# Shaping a minibinder against peptidyl-tRNA hydrolase

A lysine at the very end of the target chain marks this binding site, where several positively charged side chains surround a patch of valines and leucines. The target is peptidyl-tRNA hydrolase from Bilateria, and the binder is a 77-residue minibinder that meets it with its second and third helices.

Target sequence: MTSLVQYVVVRGDLYHKMKWPIGAMIAQACHACTSIICLYKDDPNVLEYTADLDNMRKVVLEAKDEENLCSLAEALQQNDVDSKLWIEQPENIATCLVTKPYKKEDVQRFFKNLKLFK

Starting binder sequence: PDYEAMVKQLPEGTPEHLSVTLMMYEAQYEKAAAALKAELAASGVLSKKEKEQKLMTLLEYYNQAEIDAHLDFQDMQ

This is the structural model for those sequences.
Amino acid sequence: MTSLVQYVVVRGDLYHKMKWPIGAMIAQACHACTSIICLYKDDPNVLEYTADLDNMRKVVLEAKDEENLCSLAEALQQNDVDSKLWIEQPENIATCLVTKPYKKEDVQRFFKNLKLFK
Amino acid sequence: PDYEAMVKQLPEGTPEHLSVTLMMYEAQYEKAAAALKAELAASGVLSKKEKEQKLMTLLEYYNQAEIDAHLDFQDMQ
């Protein structure tokens, strides 16, 4: 049906090294995803993506650390790919980067070197 | 473990099928990466950058296969 996918990149080090509970990791992705859909509520891709609420596909990947995540966010910005970098308080650290829904072909080049979050 | 055989035994569209499919690709990647690293260690022709690019290309291939498997799973839901 829809060709749109949302890319979600969490910091793998928070889970694997700093031992954040899985629920805290999931909350980061939820924050970022909710935020970007609200920020871009009138965007044609967002409207198409959310028109079929049962088929909102996501790819959840991991970045190595905060620097890796922030570098990716900068690369997306420089290439006019809309994204949201979630900054968790009170720590004031980046935890998750999400894109608007896009066709996979349009943005996949930015994510090829990242592994699925497992 | 024979992940290819295990995948064939599992119904497509189940979380178990996806899990074993991802394990299959990871095992294939690890084997291919080890073989490639050994080949590159023996090479006197390729630069460090060229060796790194070959390893990156291999990683990207398996990352793509895993992402596609995950999206296929979601499409079957």

All structures and effects on binding described here are computed, not measured. Each trial edits the incumbent, the best binder so far, and is compared with it. Edits carry forward only where stated.

## The hydrophobic patch and the target's tail

Trial 1. Binder Leu71, in helix 3, rests against target Arg57 and Val59. What does L71Q do?

Result: Predicted affinity falls. Gln71 only grazes target Val5, Val59 and Lys104, and binder Gln74 trades its hydrogen bond with the backbone of target Lys58 for one between its own backbone and target Arg57. A polar amide probably suits this greasy spot poorly.

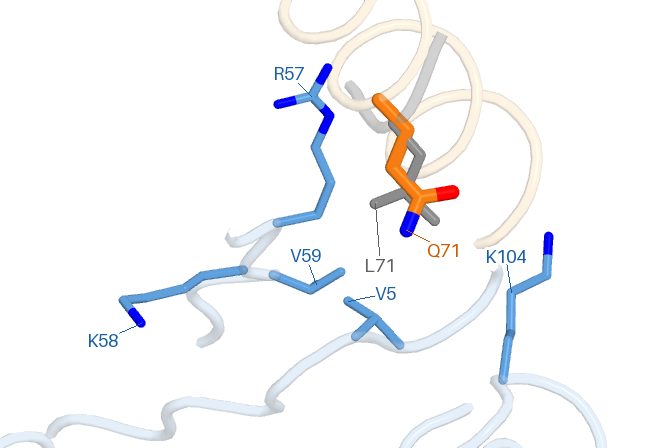
L71Q with target Val5, Arg57, Val59 and Lys104; close-ups show the old side chain in gray, the new in orange and target residues in blue. Dashes in these pictures mark polar contacts in a single prediction; the discussion ignores those that don't recur across predictions.

Trial 2. In helix 2, binder Leu22 lies against target Leu116 and Lys118. How does L22E fare?

Result: It comes out behind in the prediction. Glu22 forms a salt bridge with target Lys118, but the leucine's packing is gone, and binder Glu66 loses contact with target Leu116. The added charge pair apparently cannot repay the lost nonpolar contact.

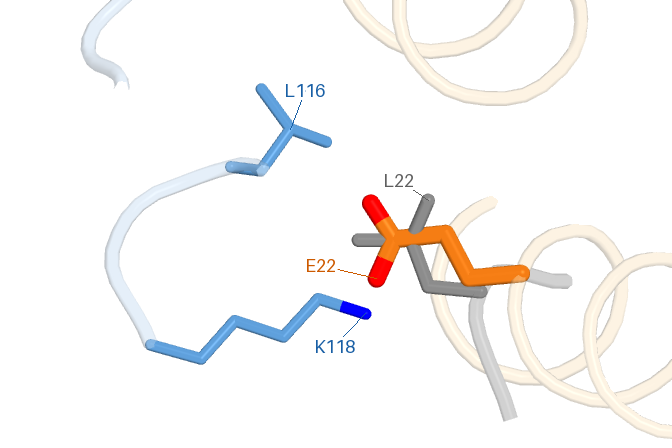
L22E beside target Leu116 and Lys118.

Trial 3. Binder Ile67 touches target Val59, Leu61 and Leu116, while binder Leu71 meets target Arg57 and Val59. What follows from I67K/L71A?

Result: Predicted affinity falls sharply, and the binder can no longer be placed reliably. Putting a charge on the hydrophobic patch while shrinking a neighbor likely undoes the central packing, though neither edit can be blamed separately.

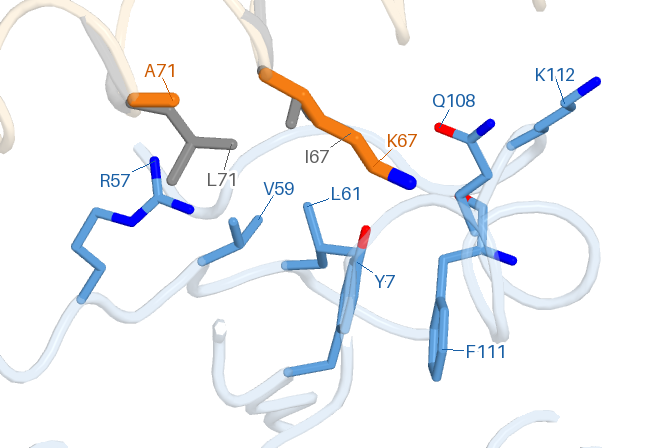
I67K/L71A laid onto the earlier design's pose, with target Arg57, Val59 and Leu61.

Trial 4. Binder Asn63 hydrogen-bonds to the backbone of target Lys112 and Leu114 and leans on target Lys115. What happens with N63T?

Result: The edit is predicted to weaken binding. Thr63 touches target Lys112 and Leu114 without those hydrogen bonds, and binder Ile67 slips off target Leu116. Threonine's short, branched side chain probably cannot reproduce the amide's bonding geometry.

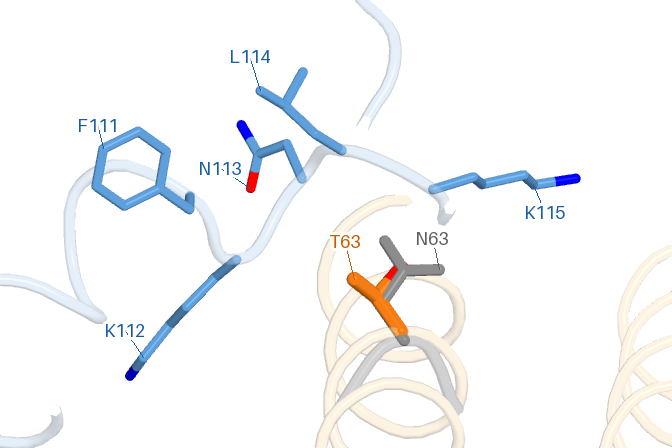
N63T along the target stretch from Phe111 to Lys115.

Trial 5. Binder Leu71 contacts target Arg57 and Val59, and binder Asp75 forms a salt bridge with that arginine. What is the effect of L71P/D75P?

Result: The pair is predicted to destabilize the complex greatly, and no dependable bound arrangement emerges. Proline lacks the backbone hydrogen that a helix uses for bonding, so two may distort helix 3 as well as remove contacts. Their separate effects are unknown.

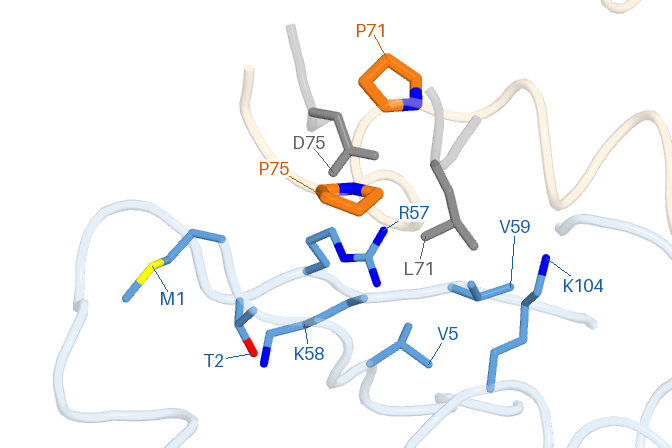
L71P/D75P laid onto the earlier design's pose, with target Val5, Arg57, Val59 and Lys104.

## The terminal lysine and the periphery

Trial 6. Binder Leu59 just brushes target Asn113 and Lys115. Does L59T matter?

Result: Predicted affinity is about the same, and the incumbent stays. Thr59 makes no lasting target contact, suggesting that the leucine's light touch contributes little.

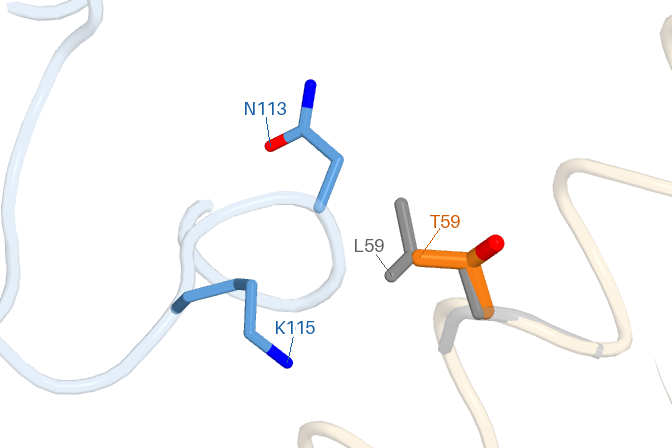
L59T near target Asn113 and Lys115.

Trial 7. Binder Glu26 lies against target Lys118 and forms a salt bridge with it. What does E26R bring?

Result: The predicted effect is negative. Arg26 puts a positive charge close to target Lys118, so repulsion likely replaces attraction. Binder Leu22 also loses contact with that lysine, as does binder Ile67 with target Leu116.

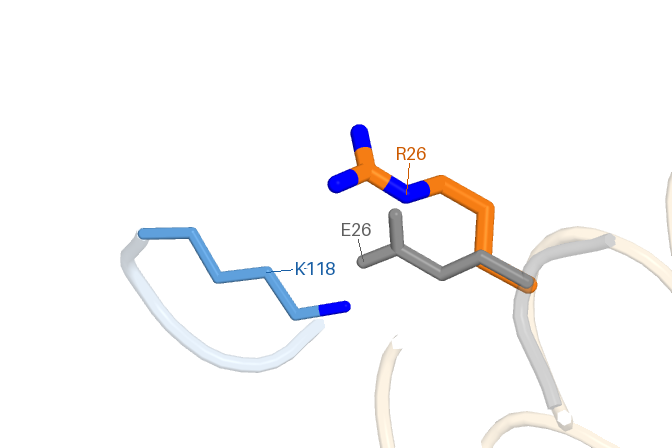
E26R beside target Lys118.

Trial 8. Binder Glu66 rests on target Leu116 and pairs with the charge of target Lys118. How does E66M compare?

Result: It is predicted to destabilize the complex. Met66 merely skims both residues, and binder Leu22 no longer packs against target Lys118. The missing salt bridge is a likely cause.

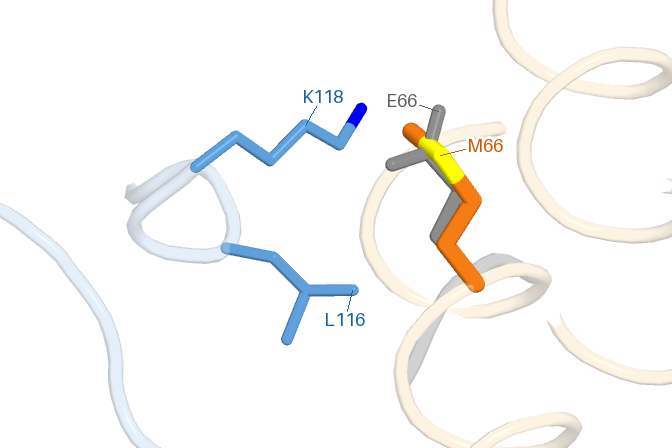
E66M with target Leu116 and Lys118.

Trial 9. Binder Tyr25 has no consistent partner on the target. What comes of Y25F?

Result: The prediction is essentially unchanged. Phe25 finds no partner either, so the removed hydroxyl seems to have no role at the interface.

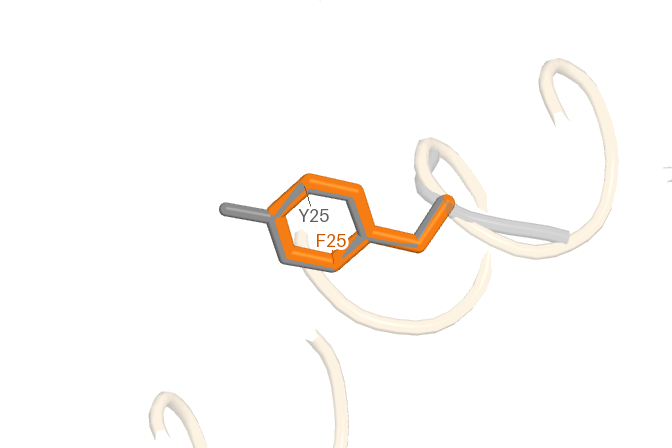
Y25F, with no target residue near enough to draw.

Trial 10. Binder Glu26 both packs against target Lys118 and pairs with its charge. What happens when E26D shortens it by one carbon?

Result: Predicted affinity rises, and E26D joins the incumbent. Asp26 keeps the salt bridge without the packing. A shorter acid may give up less freedom on binding, but the contacts alone do not explain the gain.

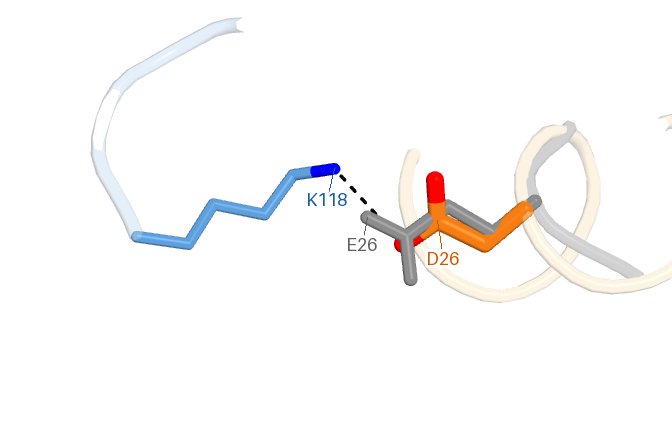
E26D next to target Lys118.

## Across the site, from Lys104 to Lys118 of the target

Trial 11. Binder Leu71 sits on target Arg57 and Val59. How does L71F perform?

Result: It comes out level in the prediction, so leucine stays. Phe71 contacts target Val5, Val59 and Lys104, and binder His70 gains contacts with target Lys58, Val59 and Leu116. However, binder Ile67 leaves target Val59, and binder Asp68 loses its salt bridge to target Lys104. Gains and losses appear to cancel.

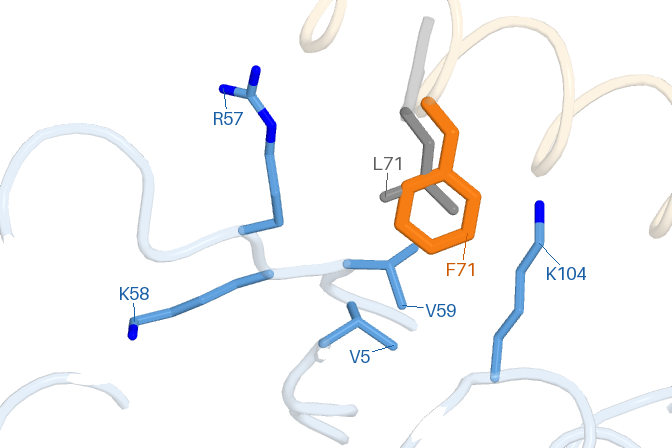
L71F among target Val5, Arg57, Lys58, Val59 and Lys104.

Trial 12. Binder Asn63 bonds to the backbone of target Lys112 and Leu114, while binder Glu66 engages target Leu116 and Lys118. What does N63D/E66Y do?

Result: It is predicted to weaken binding severely, leaving the binder's placement uncertain. Aspartate lacks asparagine's hydrogen-bond donor, and tyrosine lacks glutamate's charge. Either loss, or both, could be responsible.

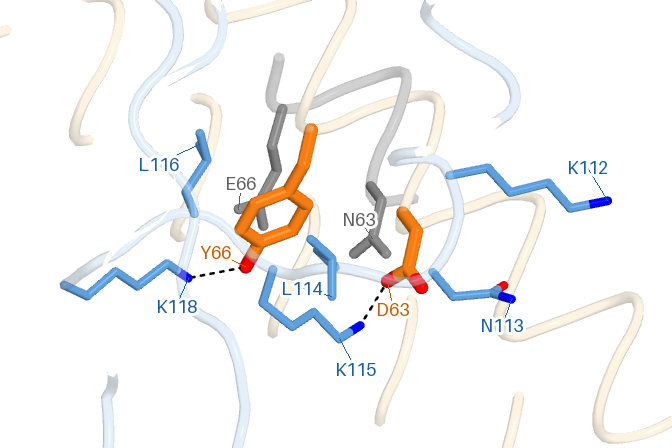
N63D/E66Y with target Lys112, Leu114, Leu116 and Lys118.

Trial 13. Binder Asp26 holds a salt bridge to target Lys118. Where does D26L lead?

Result: The variant comes out far behind in the prediction. Leu26 has no stable target contact, and binder Met56 loses touch with target Asn113. Together with the other variants here, this suggests that position 26 needs a negative charge.

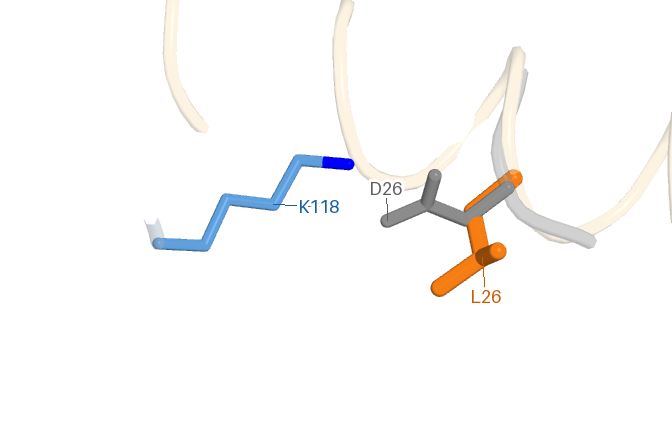
D26L with target Lys118.

Trial 14. Binder Asp68 forms a salt bridge with target Lys104. What changes with D68W?

Result: Predicted affinity falls. Trp68 lies against the same lysine, but contact with a large neutral ring seems to be worth less than the charge pair.

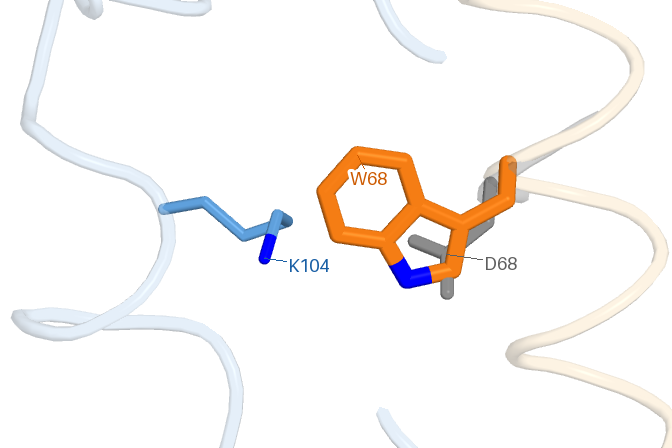
D68W beside target Lys104.

## The outer surface and the middle of helix 3

Trial 15. Binder Ala42, in helix 2, makes no regular contact with the target. Does A42K make a difference?

Result: The predicted effect is neutral. Lys42 does not engage the target either, which probably explains why the added charge is tolerated.

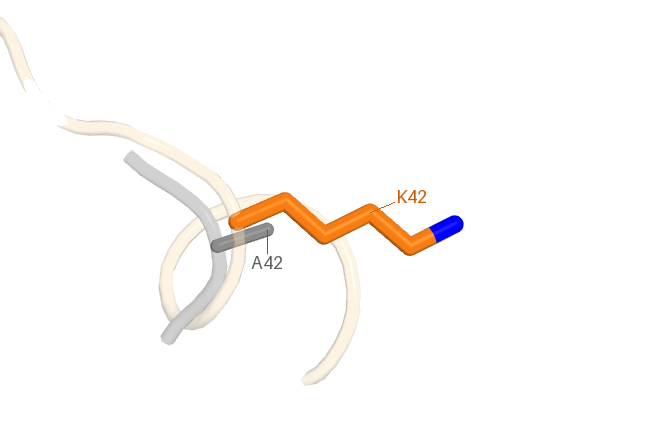
A42K, with no target residue within drawing range.

Trial 16. Binder Glu60 leans against target Lys112. How does E60G turn out?

Result: Predicted affinity holds roughly steady, and glutamate stays. Gly60 scarcely reaches the lysine, so this contact appears to be dispensable.

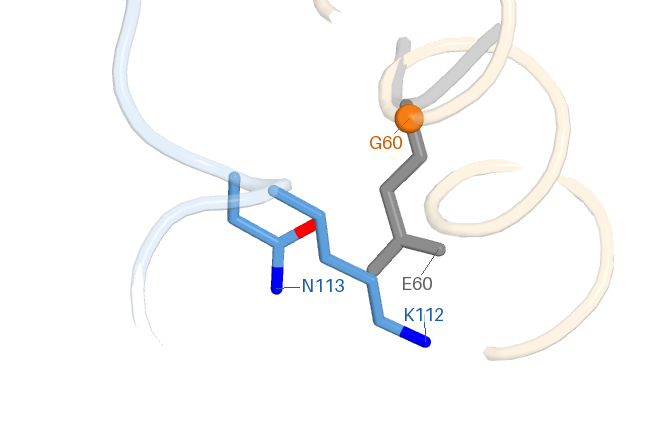
E60G near target Lys112 and Asn113.

Trial 17. Binder Gln64 lightly touches target Lys104 and Gln108, and binder Ile67 now rests on target Val59 and Leu61. What is the effect of Q64E/I67V?

Result: The pair is predicted to strengthen binding, and both edits enter the incumbent. Glu64 forms a salt bridge with target Lys104 and lies against target Lys112. Val67 keeps the contact with target Val59, while binder Leu71 gains one with target Lys104. The new charge pair is a plausible reason, but neither edit is tested alone.

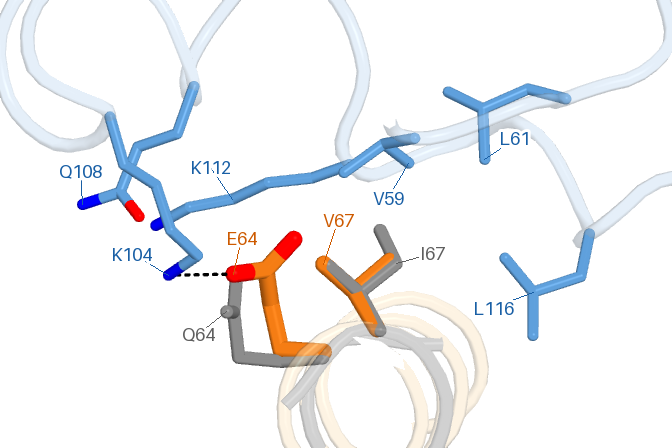
Q64E/I67V with target Val59, Leu61, Lys104, Gln108 and Lys112.

Trial 18. Binder His70 makes only glancing contact with target Leu116. What follows from H70A?

Result: The edit is predicted to stabilize the complex and is carried forward. Ala70 touches target Leu116 just as lightly, but binder Leu71 now reaches target Val5. Removing the ring may let the helix settle more snugly onto the hydrophobic patch.

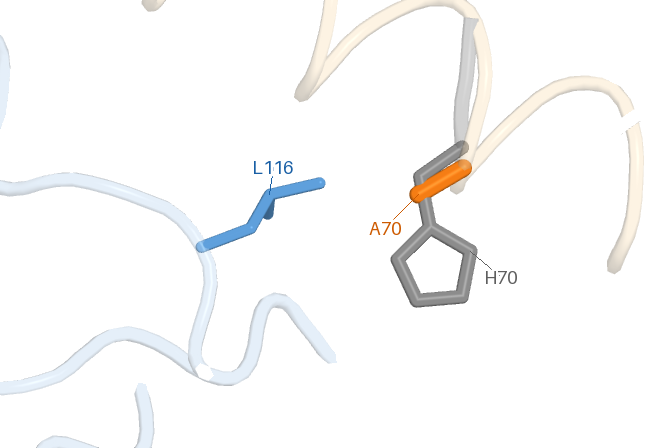
H70A near target Leu116.

Trial 19. Binder Glu66 still contacts target Leu116 and forms a salt bridge with target Lys118. How does E66F fare?

Result: The predicted effect is strongly negative. Phe66 and binder Ala70 both pack against target Leu116, but the salt bridge is gone, and binder Glu64 loses contact with target Lys112. As with methionine, nonpolar surface seems a poor substitute for the acid.

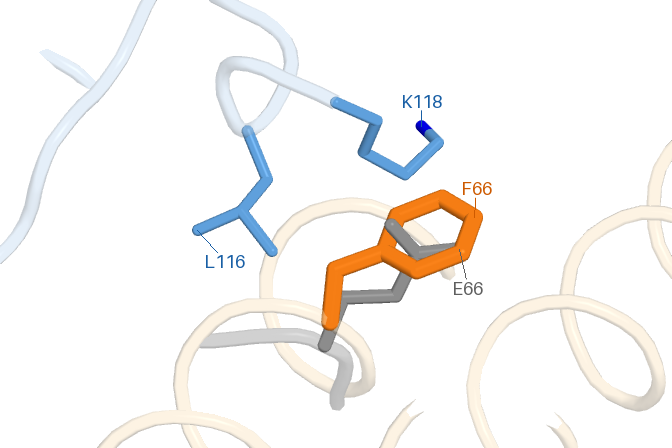
E66F beside target Leu116 and Lys118.

## The whole interface

The best design carries E26D/Q64E/I67V/H70A. It comes out far ahead of the start in the prediction, and its interface is modelled with confidence.

Final binder sequence: PDYEAMVKQLPEGTPEHLSVTLMMYDAQYEKAAAALKAELAASGVLSKKEKEQKLMTLLEYYNEAEVDAALDFQDMQ

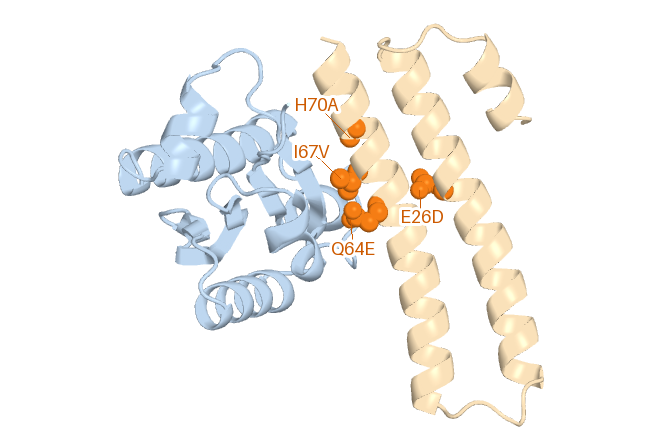
The final complex, with the target in pale blue, the binder in pale orange and side chains that differ from the start as orange spheres.

The predictions favor a hydrophobic center bordered by acids. At the center, binder Val67 and Leu71 cover target Val59, with Leu71 also reaching target Val5, while binder Leu22 covers target Leu116. These positions suit nonpolar side chains, and neighboring position 70 does better with a small alanine than with histidine.

Around the center, binder Asp26 pairs with target Lys115 and Lys118, binder Glu66 with target Lys118, and binder Glu64 and Asp68 with target Lys104. Position 26 prefers the shorter acid, and position 63 favors asparagine, whose amide bonds to the target's backbone. Binder Gln74 and Asp75 engage target Lys58 and Arg57 respectively, though their individual worth is untested. Binder positions 25, 42, 59 and 60 tolerate the edits tried.

The predictions argue against replacing the acids at binder positions 26, 66 and 68 with nonpolar residues, putting a positive charge at 26, or making 22 or 71 polar. Paired edits also caution against lysine at 67 and prolines in helix 3.